# Mutating a nanobody against Fusobacterium Fic

The target is the cell filamentation protein Fic from Fusobacterium, possibly just one domain of it.

Target sequence: MLKAIEKTSKYTLTLIDNIIDAMNNTKKILKDKLPKIYSKDLLELLFFEFYTKNEYIRTKLNISRQTATSYLKQLEEVGILSSEKFGKEIIYKNISLFKIAEN

The binder is a 120-residue nanobody (VHH), and both chains are numbered sequentially.

Starting sequence: QVQLQESGGGLVQPGGSLRLSCAASGSTSSILRNGWYRQAPGKQREQVATINAMGGTNYADSVKGRFTISRDNAKNTVYLQMNSLKPEDTAVYYCNARYLPSPDEIEDSWGQGTQVTVSS

Predicted starting complex, target first:
Amino acid sequence: MLKAIEKTSKYTLTLIDNIIDAMNNTKKILKDKLPKIYSKDLLELLFFEFYTKNEYIRTKLNISRQTATSYLKQLEEVGILSSEKFGKEIIYKNISLFKIAEN
Amino acid sequence: QVQLQESGGGLVQPGGSLRLSCAASGSTSSILRNGWYRQAPGKQREQVATINAMGGTNYADSVKGRFTISRDNAKNTVYLQMNSLKPEDTAVYYCNARYLPSPDEIEDSWGQGTQVTVSS
Repeated sequence: MLKAIEKTSKYTLTLIDNIIDAMNNTKKILKDKLPKIYSKDLLELLFFEFYTKNEYIRTKLNISRQTATSYLKQLEEVGILSSEKFGKEIIYKNISLFKIAEN
Repeated sequence: QVQLQESGGGLVQPGGSLRLSCAASGSTSSILRNGWYRQAPGKQREQVATINAMGGTNYADSVKGRFTISRDNAKNTVYLQMNSLKPEDTAVYYCNARYLPSPDEIEDSWGQGTQVTVSS
């Protein structure tokens, strides 16, 4: 029991560290490559869920559908997001979060 | 604007190797993704390999395991290492940069192309 508790605690801390590292790396890329779209709100939104979509971007950032589509395209091209068709919607997966969750 | 210049093409025997280089100049900080494409006579241009700003790569099935794309950010240069070359790899190879001249506009820049010929 004691070893199992210790192991579980160490796994949780490693997961948190990996997420923090992914956020910091994403922040760096946003500031370096996409400085005009970078905001703290955008970074937080990208890491709030495993997915995002146009509606989430529009609502959180208070921007038009067209601007949100442009942001999502830029985020995909730079390698932060990957698009996937879900029914008639396009959803955007946070690649770093999915890699962390897969392990 | 982003300008691209390829080098490293040539004539090589089957099984041989070549390394292509693509030097970028101009607004290189706006580049989101780099790529190598090729066009053989009578065929459409096809994507060979890409590398994005996060370091993610993608390869055409026909070149997986034989070709490697890499980037030296300090030199603004992208490379394509081509090993185990086959006659089917004969084509003009073009480098590409997908970049952002303004927040709402993504554009492509293309190099002039470099000929790779694999023949016995």

The site on Fic includes helical residues I29, D32, K33, S70, K73, Q74, E77 and V78, and loop residues L34, K36, G79 and I80. All structures and binding effects here are computed predictions, not measurements. Each variant is built on and compared with the baseline, the best design so far. Mutations are always in the binder.

## L100→R, D104→Q and I106→F

Q: Do L100→R, D104→Q and I106→F together help or hurt?

A: They are predicted to hurt. In the baseline's CDR3, L100 rests against Fic's Q74, I106 meets Fic's K73 and Q74, and D104 grazes Fic's S70. The variant cannot be placed reliably. Extra positive charge may suit this lysine-rich site poorly, but no mutation is isolated.

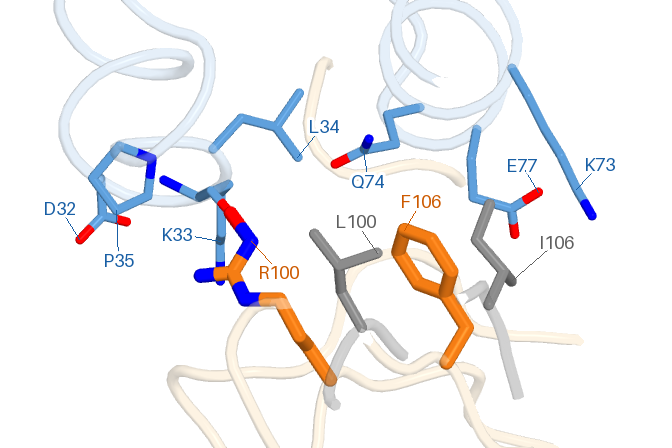
I106→F and L100→R near Fic's K73, Q74 and E77, with old side chains gray, new ones orange and target residues blue. Dashes in these pictures mark polar contacts in a single prediction; the text counts only contacts that most of the models share.

## P103→D

Q: What's the verdict on P103→D?

A: Unfavourable, with weaker predicted binding. P103 in CDR3 lies against Fic's K36, and its backbone hydrogen-bonds to Fic's Q74. Aspartate could in principle pair with the lysine, yet no dependable binding geometry emerges. Proline's rigid ring may be what shapes the loop for these contacts.

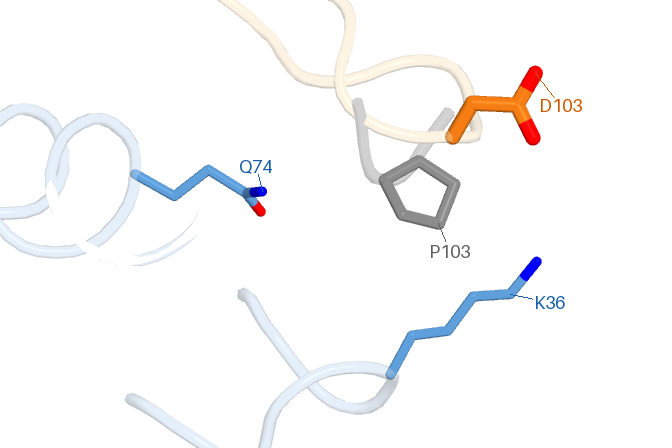
P103→D overlaid on the baseline pose, with Fic's K36 and Q74.

## N52→R

Q: Say we engineer N52→R into the binder. Gain, loss, or no real change?

A: A predicted loss. N52 in CDR2 fits against Fic's V78 and G79, and with arginine the binder's position becomes uncertain. A long, charged side chain probably fits poorly against this small, uncharged patch.

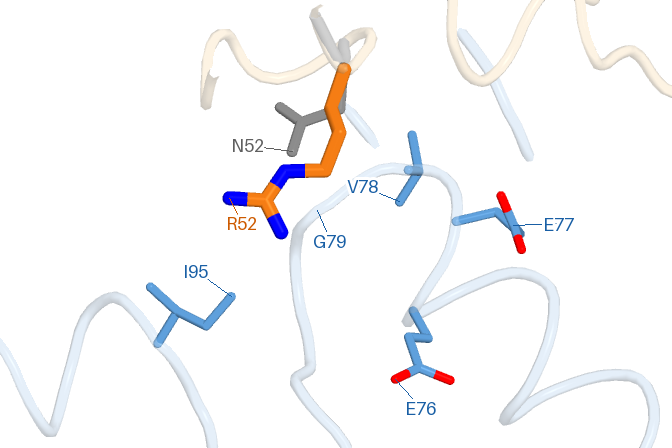
N52→R overlaid on the baseline pose, near Fic's E77, V78 and G79.

## S29→V, R98→F and L100→I

Q: Is S29→V with R98→F and L100→I a gain-of-affinity combination?

A: No, it reduces predicted affinity. S29 in CDR1 only brushes Fic's D32 and K33, while in CDR3, R98 forms a salt bridge with Fic's E77 and L100 meets Fic's Q74. The new complex is unresolved. Phenylalanine cannot keep the salt bridge, a plausible cause, though the other mutations may contribute.

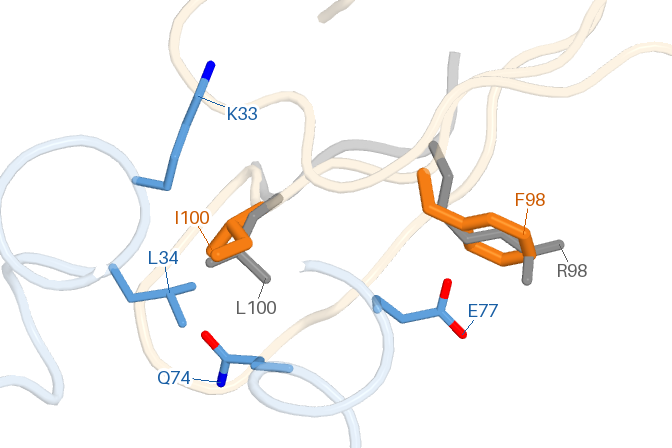
L100→I and R98→F near Fic's L34, Q74 and E77.

## I106→M

Q: Estimate whether I106→M improves, impairs, or maintains binding.

A: It likely maintains predicted binding. Methionine keeps isoleucine's contacts with Fic's K73 and Q74 and also reaches Fic's E77. Either hydrophobic side chain can apparently lie along the carbon stems of these polar residues. The added contact brings no clear benefit, and the baseline keeps I106.

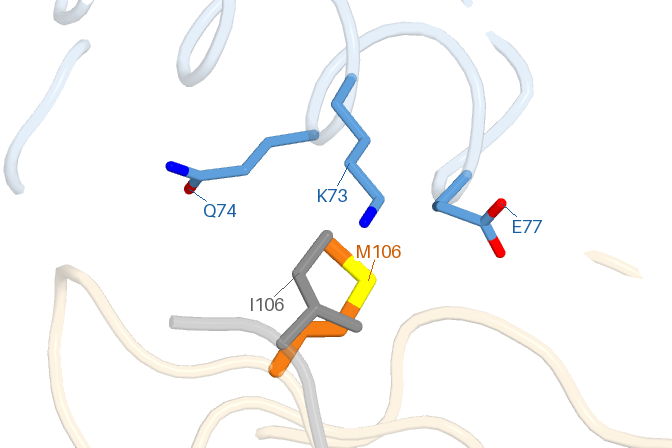
I106→M beside Fic's K73, Q74 and E77.

## N52→Q

Q: Does N52→Q help or hurt?

A: It hurts in the prediction. Glutamine keeps asparagine's amide and adds just one methylene, yet the fit against Fic's V78 and G79 gives way to an uncertain placement. Together with the arginine result, this suggests little room for extra length.

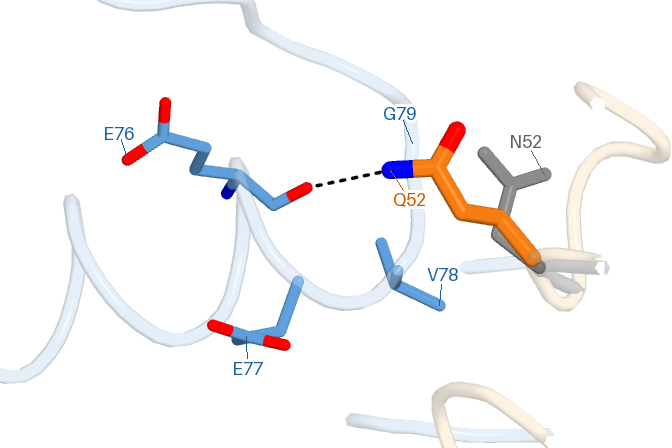
N52→Q near Fic's E77, V78 and G79.

## R33→Y, L100→R and D104→T

Q: What's the verdict on R33→Y, L100→R and D104→T?

A: Unfavourable: modelled binding weakens. The binder's R33, in CDR1, also forms a salt bridge with Fic's E77, which tyrosine cannot do. The CDR3 mutations alter residues next to Fic's Q74 and S70. With no trustworthy model of the complex, the lost charge pair is only a suspect.

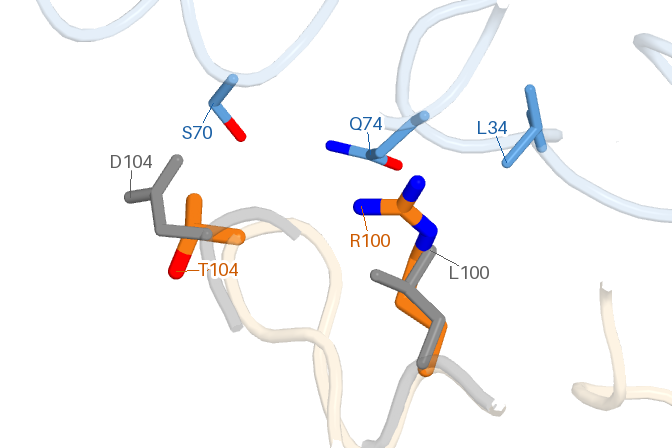
L100→R and D104→T overlaid on the baseline pose, with Fic's L34, S70 and Q74.

## N34→D

Q: Say we engineer N34→D into the binder. Gain, loss, or no real change?

A: A large predicted gain. Neither asparagine nor aspartate at this CDR1 position touches Fic consistently, so direct contacts do not explain it. The negative charge might help organize the binder's loops or complement the lysine-rich target from a distance. N34→D joins the baseline.

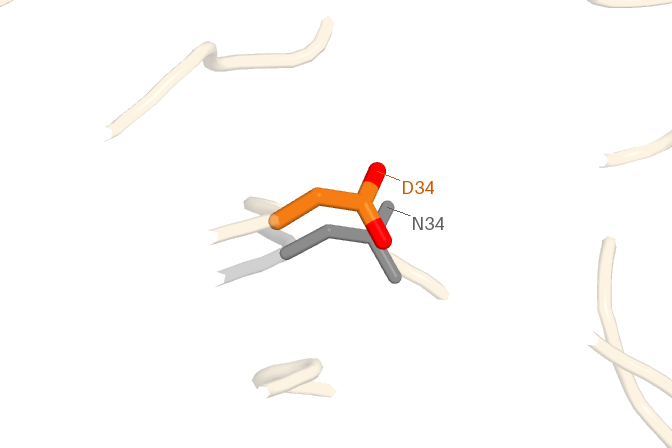
N34→D, with no Fic residue close enough to draw.

## L32→I, N52→T and R98→Y

Q: Is L32→I with N52→T and R98→Y a gain-of-affinity combination?

A: No, predicted affinity falls sharply. The baseline's L32, in CDR1, nestles against Fic's L34, E77 and V78, N52 meets Fic's V78 and G79, and R98 pairs with Fic's E77. The variant has no convincing placement. Branching near the backbone may spoil the fit at 32 or 52, and tyrosine removes a charge pair, but these effects cannot be separated.

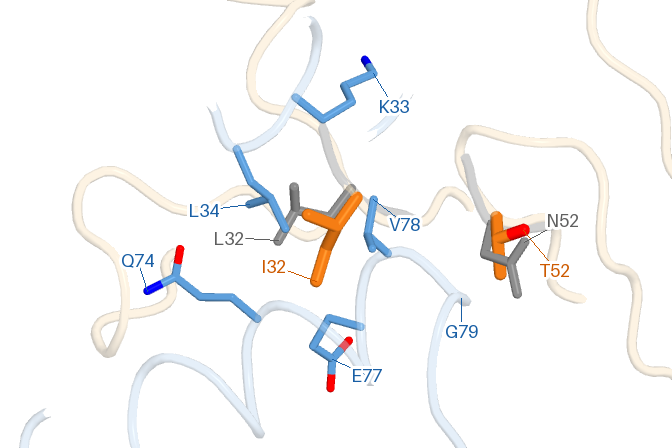
L32→I and N52→T overlaid on the baseline pose, near Fic's L34, E77, V78 and G79.

## P103→D with D34 present

Q: Estimate whether P103→D improves, impairs, or maintains binding on this baseline.

A: It likely impairs predicted binding, and severely. Proline's contacts with Fic's K36 and Q74 again give way to an ill-defined complex. Negative charge is evidently not useful everywhere, and loop shape may matter more here.

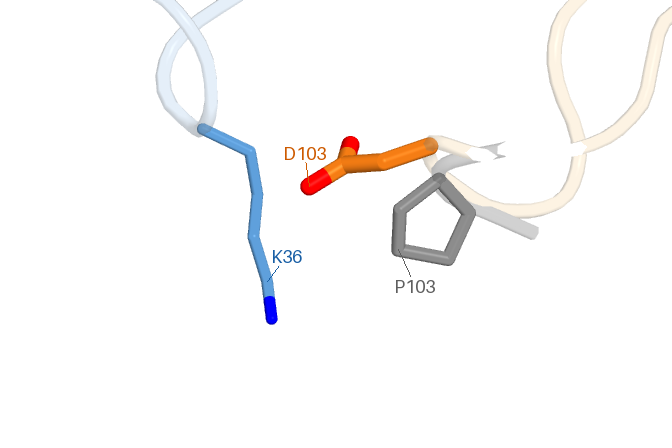
P103→D overlaid on the baseline pose, beside Fic's K36.

## N58→E, P101→S and I106→M

Q: Do N58→E, P101→S and I106→M together help or hurt?

A: They are predicted to help. Positions 58 in CDR2 and 101 in CDR3 make no lasting contact with Fic before or after. M106 meets Fic's K73 and E77, where isoleucine met K73 and Q74, and the binder's A53 gains contact with Fic's V78. I106→M alone was neutral on the starting design, so the other mutations or the combination may be responsible. All three enter the baseline.

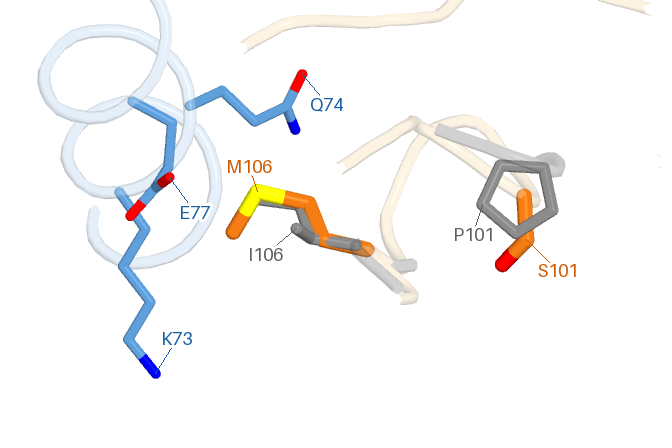
I106→M and P101→S, with Fic's K73, Q74 and E77.

## N52→Y, R98→A and L100→R

Q: What's the verdict on N52→Y, R98→A and L100→R?

A: Strongly unfavourable, with much weaker predicted binding and no reliable geometry. Tyrosine brings bulk where N52 meets Fic's V78 and G79, alanine cannot bridge to Fic's E77, and arginine replaces a hydrophobic neighbour of Fic's Q74. Any of these could contribute.

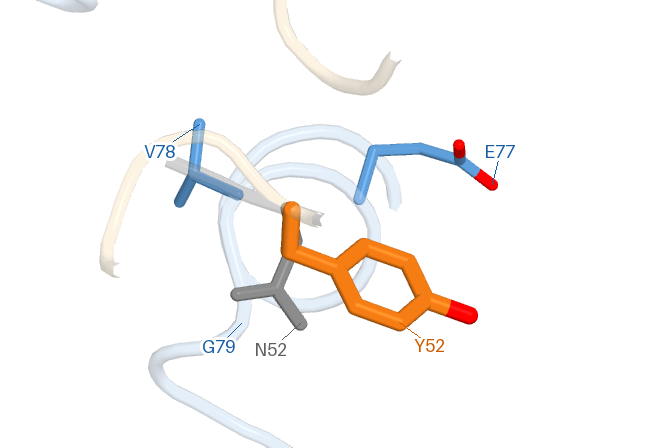
N52→Y overlaid on the baseline pose, near Fic's E77, V78 and G79.

## A53→M

Q: Say we engineer A53→M into the binder. Gain, loss, or no real change?

A: A modelled loss. Like alanine, methionine at this CDR2 position touches Fic's K33 and V78 and keeps a hydrogen bond between its backbone and that of V78. The unchanged contacts do not explain the result, though a longer side chain may be harder to accommodate.

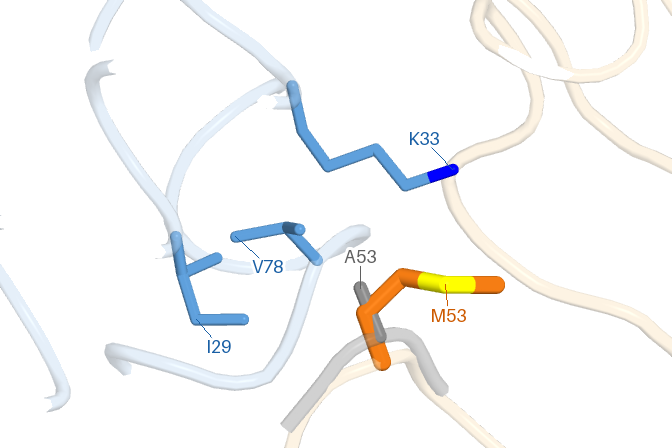
A53→M beside Fic's I29, K33 and V78.

## L32→Q, P103→H and D104→Y

Q: Is L32→Q with P103→H and D104→Y a gain-of-affinity combination?

A: No, computed affinity drops steeply, and the arrangement is left in doubt. Glutamine puts a polar group where leucine met Fic's hydrophobic L34 and V78. Histidine replaces the proline beside Fic's K36, and tyrosine enlarges a residue that only skimmed Fic's S70 and Q74. The first two seem likelier causes, but neither is isolated.

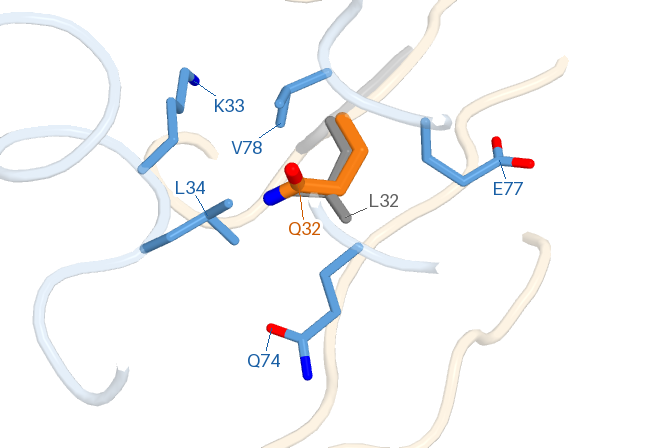
L32→Q overlaid on the baseline pose, near Fic's L34, E77 and V78.

## L32→Y, R98→L and L100→I

Q: Estimate whether L32→Y, R98→L and L100→I together improve, impair, or maintain binding.

A: They likely impair it, by a wide predicted margin. Tyrosine may crowd Fic's L34 and V78, leucine gives up the salt bridge to Fic's E77, and isoleucine reshapes the side chain facing Fic's Q74. The modelled complex is too uncertain to show which matters most.

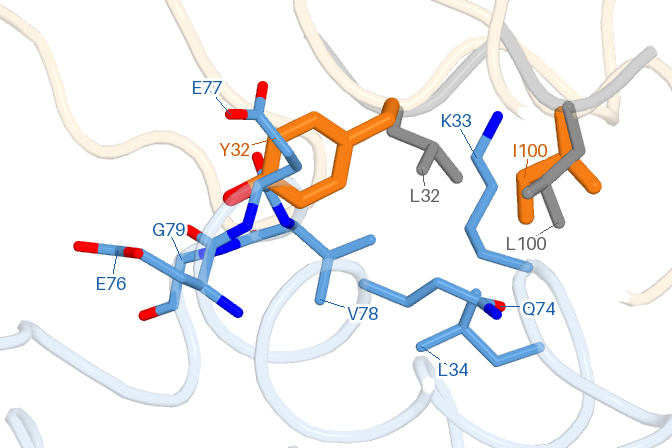
L32→Y and L100→I overlaid on the baseline pose, near Fic's L34, Q74, E77 and V78.

## S29→F, L32→V and P103→S

Q: Do S29→F, L32→V and P103→S together help or hurt?

A: They are predicted to hurt badly. In this baseline, S29 makes a backbone hydrogen bond to Fic's K33, which a bulky ring might disturb. Valine may fall short of Fic's L34 and V78, and serine may loosen the loop beside Fic's K36 and Q74. No credible placement emerges to test these ideas.

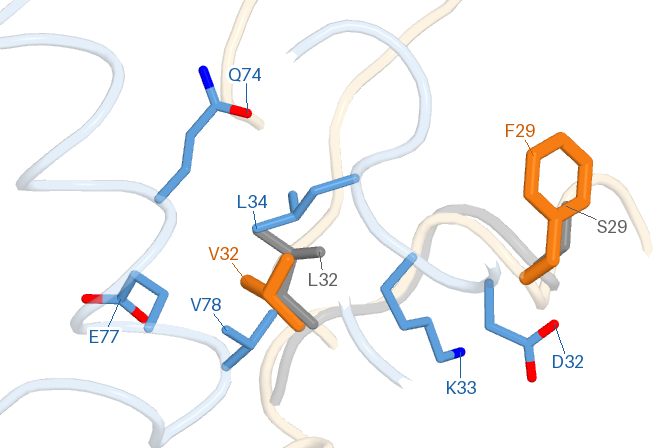
L32→V and S29→F overlaid on the baseline pose, near Fic's K33, L34 and V78.

## The final design and what Fic favours

The best design carries N34→D, N58→E, P101→S and I106→M. Its predicted binding is far better than the starting design's, and its interface is modelled with moderate confidence.

Final sequence: QVQLQESGGGLVQPGGSLRLSCAASGSTSSILRDGWYRQAPGKQREQVATINAMGGTEYADSVKGRFTISRDNAKNTVYLQMNSLKPEDTAVYYCNARYLSSPDEMEDSWGQGTQVTVSS

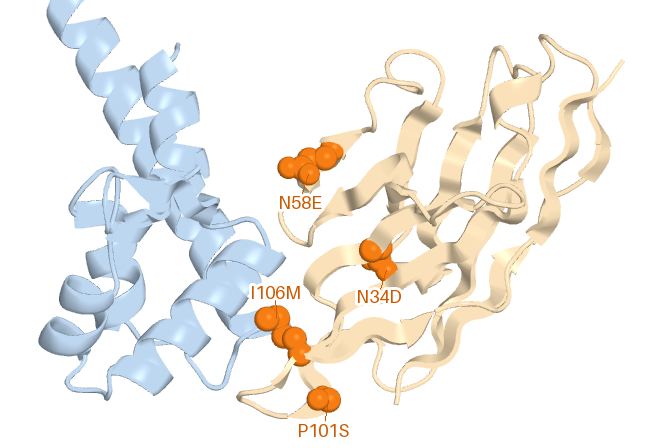
The final complex, with Fic pale blue, the binder pale orange and side chains that differ from the start as orange spheres.

The predictions favour keeping arginines at binder positions 33 and 98 to pair with Fic's E77, leucine at 32 against Fic's L34 and V78, and leucine at 100 against Fic's Q74. These residues were changed only in combinations, so their individual importance is inferred.

Single mutations argue more directly for compact N52 and A53 beside Fic's V78, and for rigid P103 beside Fic's K36. Position 106 accepts isoleucine or methionine. The binder's M54, never mutated, lies against Fic's I29, G79 and I80, while backbone hydrogen bonds link binder S29 and I31 to Fic's K33, and binder A53 and M54 to Fic's V78.

The clearest predicted gain comes from aspartate at binder position 34, outside the direct contacts. The predictions favour keeping it along with the E58, S101 and M106 combination, and avoiding longer side chains at 52 and 53, replacement of P103, or loss of the arginines facing Fic's E77.